Reading an Antibody Interface: Variants Against a DUF4911 Domain

The surface that this antibody covers is mostly helical, with a short loop alongside. It offers greasy and aromatic side chains, several acidic ones, and a few small or polar ones. It belongs to the DUF4911 domain-containing protein from a Bdellovibrionales bacterium, and the chain shown may be one domain of a longer protein.

Target sequence: MSDTIDEETCAYYLEVPSAQLVELQAYFEMYESLGTVRTIDLKRSLVCILTTTSLAEPCQQALLSLRDRLQWRSVERPQDVSPEAFLGYGKKAGNN

The binder is an antibody Fv, a heavy-chain variable domain paired with a light-chain one. Residues are numbered straight along each chain as shown, not by an antibody numbering scheme.

Starting design: VH: QVQLQESGAELVRPGASVKLSCKASGYTSSKLVINWVKQRPGQGLEWIGNIVLRIDKANYNQKFKDKATLTVDKSSNTAYIQLSSPTSEDSAVYYCTRIRKLIEYWGQGTTLTVSA VL: DIQLTQSPALMSASPGEKVTMTCSASSSVALMYWYQQKPRSSPKPWIYLISNLVSGVPARFSGSGSGTSYSLTISSMEAEDAATYYCQQFRYFYMTFGGGTKLELK

The predicted pose of the binder on its target:
Amino acid sequence: MSDTIDEETCAYYLEVPSAQLVELQAYFEMYESLGTVRTIDLKRSLVCILTTTSLAEPCQQALLSLRDRLQWRSVERPQDVSPEAFLGYGKKAGNN
Amino acid sequence: QVQLQESGAELVRPGASVKLSCKASGYTSSKLVINWVKQRPGQGLEWIGNIVLRIDKANYNQKFKDKATLTVDKSSNTAYIQLSSPTSEDSAVYYCTRIRKLIEYWGQGTTLTVSA
Amino acid sequence: DIQLTQSPALMSASPGEKVTMTCSASSSVALMYWYQQKPRSSPKPWIYLISNLVSGVPARFSGSGSGTSYSLTISSMEAEDAATYYCQQFRYFYMTFGGGTKLELK
């Protein structure tokens, strides 16, 4: 389910209907360090969840808990999307 | 950094509606999630529910669904809990909490006393 | 709903003793927190995400566990450690607290 980007960073790539994106973002913002929702391409209904290797399991459990509320599905990373675009995850940790 | 300031102690008669507040300071954001926790004297902690500011949505522990109403004022980053028809069972300390960077921050608590 | 059962409900320890208390979940959890509470004070965050000590928590404290079984350990009891300790988890964006373990100085 996760794609390991580097030693400390994991990503989950999802298709999510555009109407449900705000709801998905709100759930992950409740626990703002668990994972960061990034929109990859709204036209393809494509988003990812960026998390850390240590939080990958909790993040996965949160996603699974939403199966009955959101129509998300797991997809492979598109070939035209660079993992390096997500290497700035730690920069959000300095937002105090 | 993030501080939660709760309203002062309240003494109310049974049946009189009461509303307690929790103001978050230290930054401005509509991304607040405020949890409410009840602790009766000498007893453990009970989660009442939370309110997600951005989508104006409250989630409740089933036990408290008919007792508590959670609201928020986004412009002042203030969360509220309103208790309907208070009884002596509602006498407790009420805490608000917020998670920041996986650490839960607690307000100082508001003591509510419901007297006959 | 996940139920958290803490054991023992009450325990005593002499200075220097190793203390271990447990928190059992009715189903598997991934995020486990611990709080210390002294009388007339709000709960203080103590351990987050199973095993990480909150800043300022003495190194004699540790947390461990996985699945349904978790523990908090004090390697050598000190008088200031007398308090009530609560475990807490959240899953499905819903919080649950254990009933607490009251630790007294013997």

On the target, the helical part of the site includes V22, E23, Q25, A26, Y27, E29, M30 and Y31, followed by the loop residues E32, S33 and L34. Further helical residues, from L55 and P58 through Q61, A62, S65 and L66 to R69, complete it. The acids E23, E29 and E32 invite positive charge, while Y27, M30, Y31 and P58 offer places for greasy or aromatic groups.

Every pose and every effect on binding described here is a computed estimate, and none has been tested in the laboratory. The starting design has no pose settled enough to read contacts from. Each variant is compared with the current lead, the best design so far, and replaces it only if it is predicted to do better.

1. The first variant pairs heavy-chain E104G, in CDR-H3, with light-chain Y94P, in CDR-L3. It comes out behind the starting design in the prediction, so the starting design remains the current lead. Glycine removes an acidic side chain, and proline swaps a large aromatic ring for a small, rigid one. Neither the old model nor the new one places these residues reliably against the target, so contacts cannot explain the result, nor can it be assigned to either replacement.

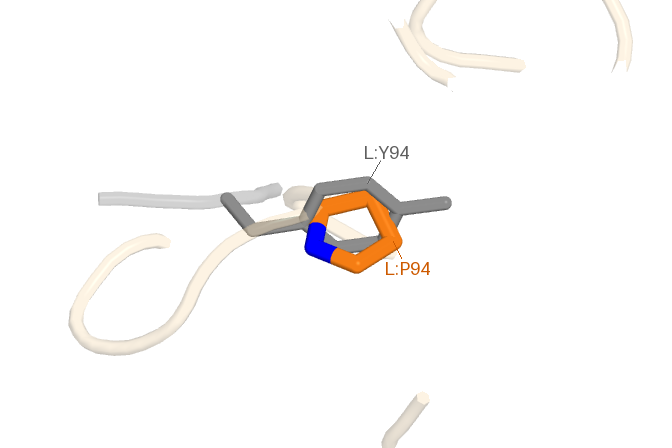
Light-chain Y94P, old side chain gray and new one orange, with the old binder laid onto the new pose; target residues would be blue, but none is close enough to be drawn. Only one of the repeated predictions is pictured each time, with dashes for its possible hydrogen bonds; the text counts only contacts that most of the models share.

2. Next comes a single replacement in CDR-H2, heavy-chain V52L. It is expected to enhance affinity, and it becomes the current lead. The starting model gives no reliable contacts for V52, but L52 now rests against the target's A26 and Y27. Leucine is larger than valine and just as greasy, so a likely reason is that it fills more of the space beside this small alanine and aromatic tyrosine.

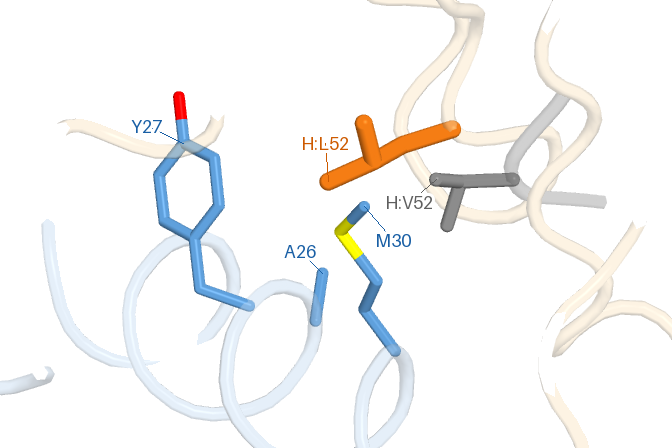
Heavy-chain V52L beside the target's A26, Y27 and M30.

3. Light-chain F93Y adds a single hydroxyl group to an aromatic ring in CDR-L3. The prediction puts it about level with the current lead, which is kept. F93 lies against the target's Y27, M30, Y31 and L66, whereas Y93 keeps only Y27. Nearby, light-chain R91 gains contact with S65 and Y92 with L66. Perhaps these gains offset what the more polar tyrosine gives up among greasy neighbors.

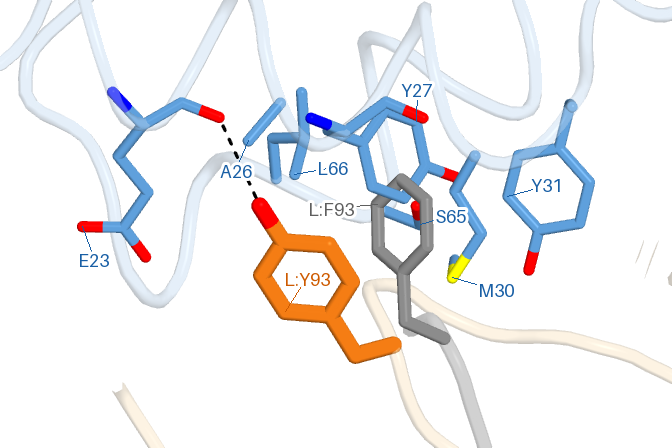
Light-chain F93Y among target residues including Y27, M30, Y31 and L66.

4. Three replacements in CDR-L3 arrive together: light-chain F90L, R91N and Y92G. The variant is computed to be favorable, and all three are carried forward in the new current lead. L90 keeps the contact with the target's Y31 that F90 had. R91 only grazed S65, and N91 touches Y31 and S65 just as lightly. Y92 packed against S65 and made a backbone hydrogen bond to R69; G92 instead makes backbone hydrogen bonds to Y31 and S65. Elsewhere, heavy-chain L102 gains a backbone-to-backbone hydrogen bond with E32, light-chain L49 reaches P58 and F93 reaches E23, while heavy-chain L52 loses Y27 and both I55 and K57 lose E23. A smaller loop that lets its backbone bond to the target may help, but the three effects cannot be separated.

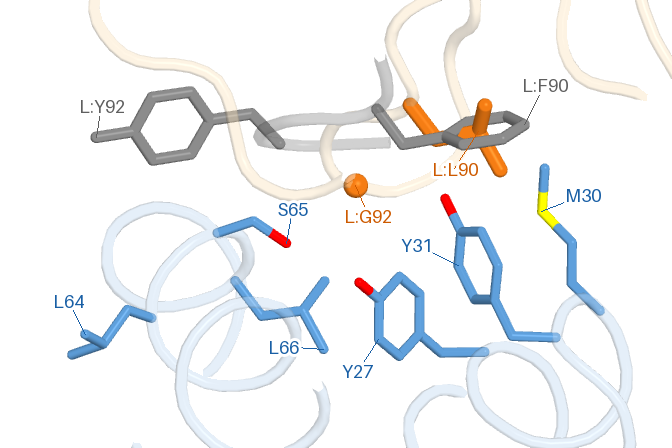
Light-chain Y92G and F90L near target residues including M30, Y31 and S65.

5. This variant joins heavy-chain K57Y, in CDR-H2, to light-chain N91L, in CDR-L3. It is expected to reduce affinity, and the current lead stands. K57 had only a light touch on the target's E23; Y57 turns to R69, with packing and a hydrogen bond. N91 grazed Y31 and S65, and L91 packs against Q61 instead. Heavy-chain L52 regains Y27, I55 regains E23, and N59 gains a hydrogen bond to Y27. Against that, heavy-chain L102 loses both its backbone bond to E32 and its packing on L34, and light-chain L49 loses P58. One plausible cost is the positive charge removed from beside acidic E23, though the paired replacement leaves this open.

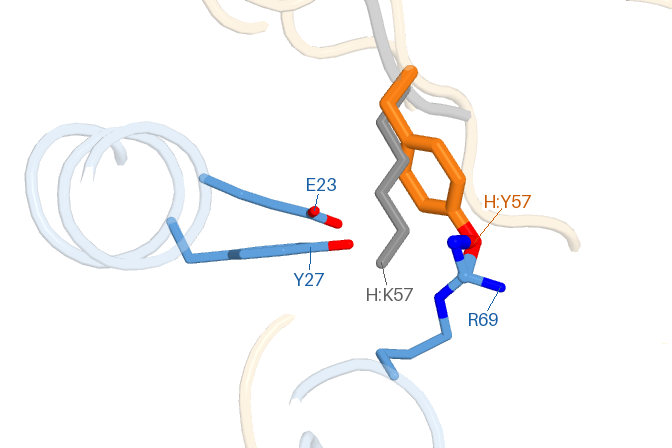
Heavy-chain K57Y near the target's E23, Y27 and R69, with the old binder laid onto the new pose.

6. Two CDR-H1 positions change at once, heavy-chain K31N and V33W. The variant comes out behind in the prediction and is not kept. K31 lay along the target's E29, while N31 sits against A26. V33 touched M30; the much larger W33 covers A26, Y27 and M30, and its side chain hydrogen-bonds to the backbone of A26. Heavy-chain K57 also gains E23, and I99 gains M30. Yet heavy-chain R54 loses its packing and salt bridge with E29, and R98 loses its salt bridge with E32. The likely lesson is that added aromatic contact does not make up for lost charge pairing.

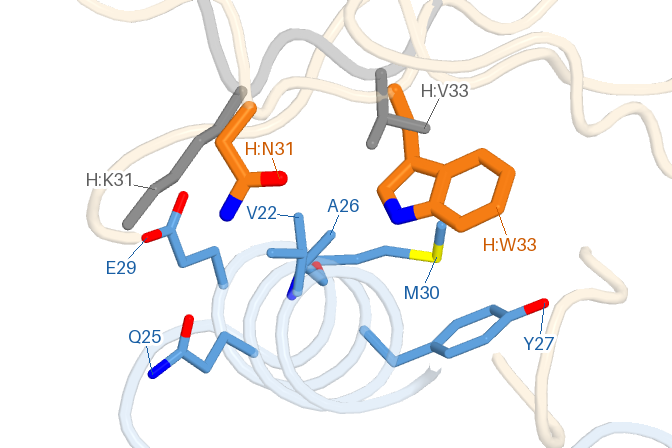
Heavy-chain V33W and K31N near target residues including A26, Y27, E29 and M30.

7. Here heavy-chain L52Y, in CDR-H2, is combined with light-chain A30R, in CDR-L1, and L90Y, in CDR-L3. The combination is computed to be unfavorable, leaving the current lead in place. Y52 spreads from the target's A26 onto Y27 and M30, and R30 extends from Q61 to L64 and S65. Y90, however, only grazes Y31, where L90 packed properly. Heavy-chain I99 picks up M30, but R100 loses its salt bridge with E32 and L102 its backbone bond to the same residue. The weaker hold on acidic E32 may outweigh the broader contact, though no single replacement can be blamed.

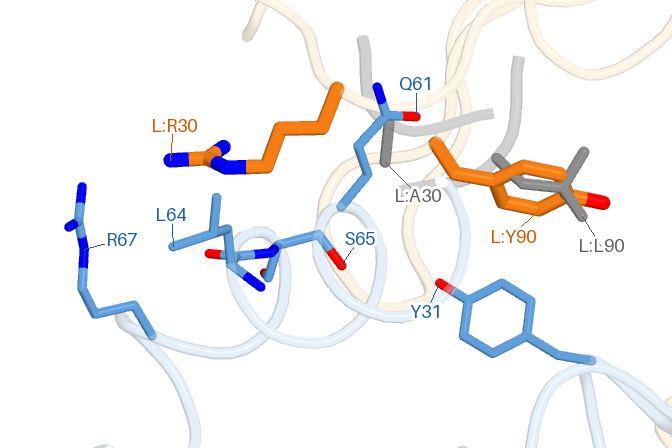
Light-chain A30R and L90Y near target residues including Y31, Q61, L64 and S65.

8. Light-chain L31E puts a negative charge in CDR-L1 where a greasy side chain had been. Predicted affinity falls sharply, and the current lead is retained. L31 packs against the target's Y31 and P58, while the model with E31 no longer settles into a reliable pose. Because this is the only replacement, the inference is fairly direct: a charged side chain is a poor substitute for leucine against an aromatic ring and a proline.

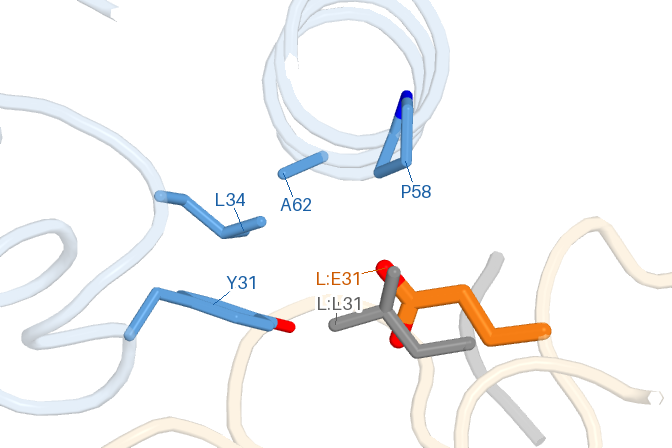
Light-chain L31E near the target's Y31, L34, P58 and A62.

9. Two CDR-L3 residues are enlarged together, by light-chain L90K and G92Y. In the prediction this variant falls behind the current lead, which is unchanged. L90 packs on the target's Y31, but K90 finds no lasting contact. G92 makes backbone hydrogen bonds to Y31 and S65; Y92 replaces them with faint touches on M30, Y31, Q61 and S65. Heavy-chain L52 gains Y27 and I55 gains E23, while heavy-chain L102 loses its backbone bond to E32, and light-chain L31 and F93 lose Y31 and E23 respectively. Bulk at position 92 may be what costs the backbone bonds, but the charge at 90 enters at the same time.

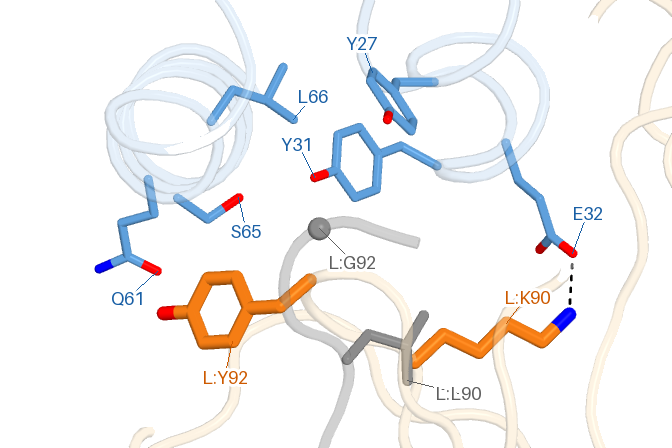
Light-chain G92Y and L90K near target residues including Y27, Y31, E32 and S65.

10. Light-chain I50T exchanges a greasy residue for a smaller, more polar one in CDR-L2. It is predicted to bind about as well as the current lead, which is not replaced. Neither I50 nor T50 has a lasting contact with the target. A position that stays clear of the interface would be expected to tolerate such a change.

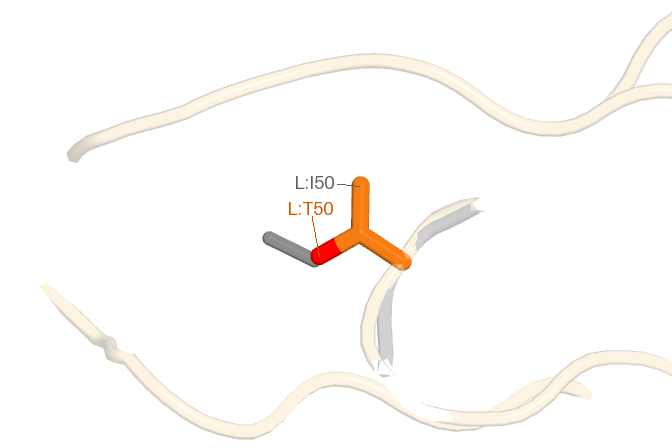
Light-chain I50T, with no target residue close enough to be drawn.

11. In CDR-L3, light-chain L90G and Y94T both trim side chains. The variant is expected to reduce affinity and is set aside. G90 gives up leucine's packing on the target's Y31, although its backbone hydrogen-bonds to that residue. Y94 only grazed R69, and T94 only grazes Y31. Heavy-chain L52 gains Y27, I55 gains E23, and K101 gains a backbone hydrogen bond to E32. Meanwhile heavy-chain K31 loses E29, L102 loses its backbone bond to E32, and light-chain L49 loses P58. Losing the greasy side chain at 90 is a reasonable suspect, but not an isolated one.

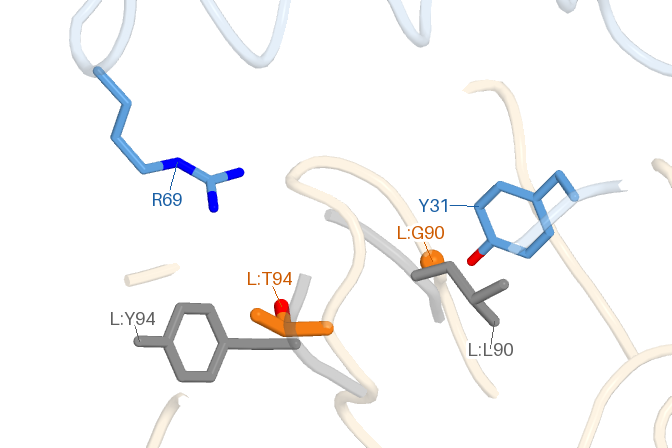
Light-chain L90G and Y94T near the target's Y31 and R69.

12. This variant combines heavy-chain R100D, in CDR-H3, with light-chain L31F, in CDR-L1, and F93Q, in CDR-L3. It comes out far behind in the prediction, and the current lead holds. R100 forms a salt bridge with the target's E32, L31 packs on Y31 and P58, and F93 covers E23, Y27 and M30. With all three replaced, no reliable pose remains. Aspartate facing E32 would set like charges against each other, which probably hurts, but the shares of the other two replacements are unknown.

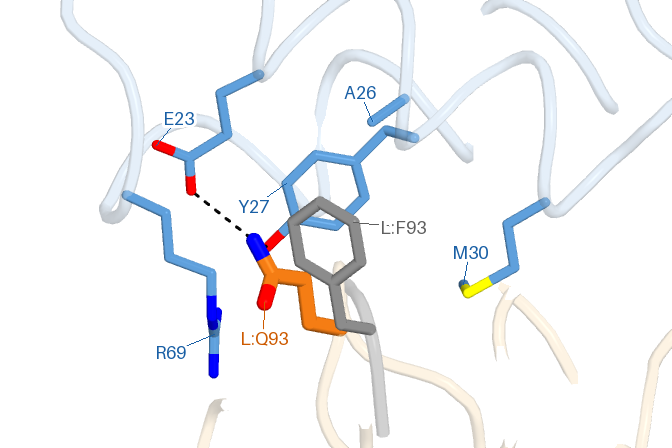
Light-chain F93Q near target residues including E23, Y27, M30 and R69.

13. Heavy-chain I103V, in CDR-H3, and light-chain M32F, in CDR-L1, exchange one greasy residue for another. Together they come out ahead in the prediction and form the new current lead. Neither position has a lasting contact with the target, before or after. What changes lies elsewhere: heavy-chain V33 gains E29 and R54 gains V22 and A26, while heavy-chain I99 loses Y31 and light-chain F93 loses E23. The replacements may act indirectly, through the binder's own packing, but the contacts do not settle the matter.

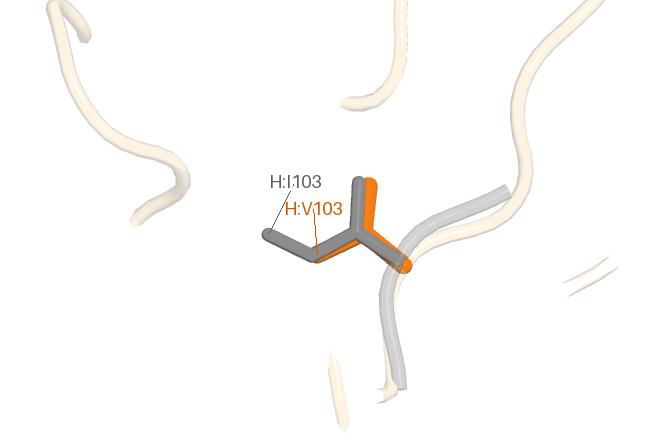
Heavy-chain I103V, with no target residue close enough to be drawn.

14. Heavy-chain R98F, in CDR-H3, is tried with light-chain F93L, in CDR-L3. The pair is computed to be strongly unfavorable, so the current lead is kept. R98 touches the target's E32 only lightly, and F98 not at all. F93 packs on Y27, M30 and R69, while L93 keeps the first two and loses R69, which light-chain Y94 now contacts. Heavy-chain R54 also lets go of V22, Q25 and A26. Removing a positive charge near E32 and an aromatic ring from the Y27 and M30 patch could both contribute, and the variant cannot apportion the loss.

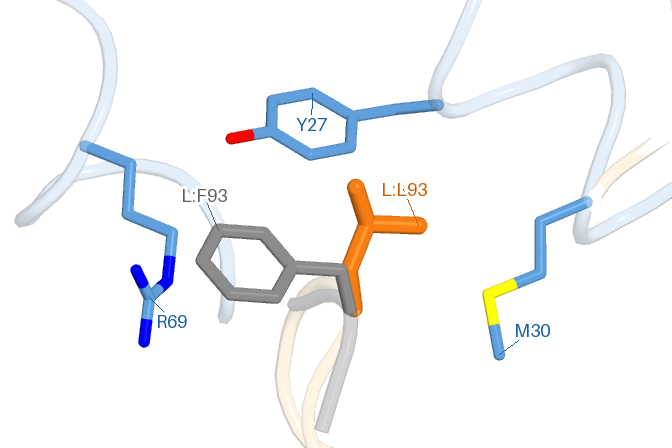
Light-chain F93L near the target's Y27, M30 and R69.

15. The replacements here are heavy-chain L53S, in CDR-H2, heavy-chain E104G, in CDR-H3, and light-chain Y94T, in CDR-L3. The variant is expected to enhance affinity, and it takes over as the current lead. Positions 53 and 104 have no lasting contact with the target in either model, and Y94 loses only a slight touch on R69. E104G and Y94T had each appeared earlier in a less favorable combination, so their effects may depend on their partners or on the rest of the design. The contacts do not explain the gain.

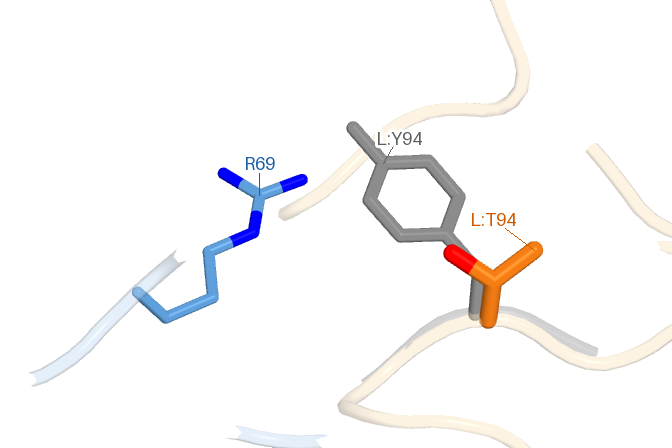
Light-chain Y94T near the target's R69.

The best design overall is therefore this last one, which carries the replacements from variants 2, 4, 13 and 15. It is predicted to bind far better than the starting design, and its modeled pose is now a confident one.

Final design: VH: QVQLQESGAELVRPGASVKLSCKASGYTSSKLVINWVKQRPGQGLEWIGNILSRIDKANYNQKFKDKATLTVDKSSNTAYIQLSSPTSEDSAVYYCTRIRKLVGYWGQGTTLTVSA VL: DIQLTQSPALMSASPGEKVTMTCSASSSVALFYWYQQKPRSSPKPWIYLISNLVSGVPARFSGSGSGTSYSLTISSMEAEDAATYYCQQLNGFTMTFGGGTKLELK

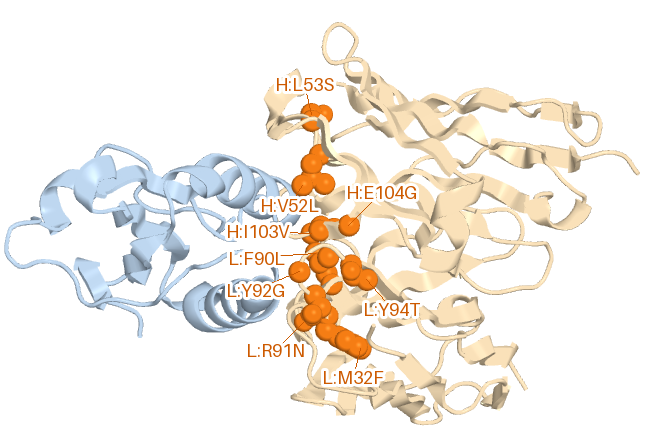
The whole final complex, target pale blue and binder pale orange, with the side chains that differ from the starting design shown as orange spheres.

What this target wants, as far as the predictions go, is a greasy center held in place by positive charge. In the final model, heavy-chain L52 sits on A26 and M30, and light-chain F93 covers Y27, M30 and R69. Light-chain L31 and L90 pack around Y31, with L31 also reaching L34 and P58. Leucine is favored over valine at heavy-chain 52. At light-chain 31 the predictions clearly disfavor glutamate. Light-chain 90 seems to suit leucine, since tyrosine, lysine and glycine all appear in weaker variants, though always with other replacements. An aromatic ring looks best at light-chain 93: tyrosine is about neutral, while glutamine and leucine occur only in much weaker combinations.

Around this center, the target's acids favor basic partners. Heavy-chain R54 pairs with E29, K57 with E23 and R98 with E32, while R100 packs on E32 and L102 bonds to it backbone to backbone. Variants that remove or reverse these charges do worse, although never as single replacements. Glycine at light-chain 92 leaves the backbone free to bond to Y31 and S65, and the bulkier tyrosine appears only in a weaker pair. The predictions therefore favor keeping acids away from E23, E29 and E32, keeping charge off the greasy patch, and not trading salt bridges for sheer bulk. Positions without direct contact can still matter, but here the models do not show why.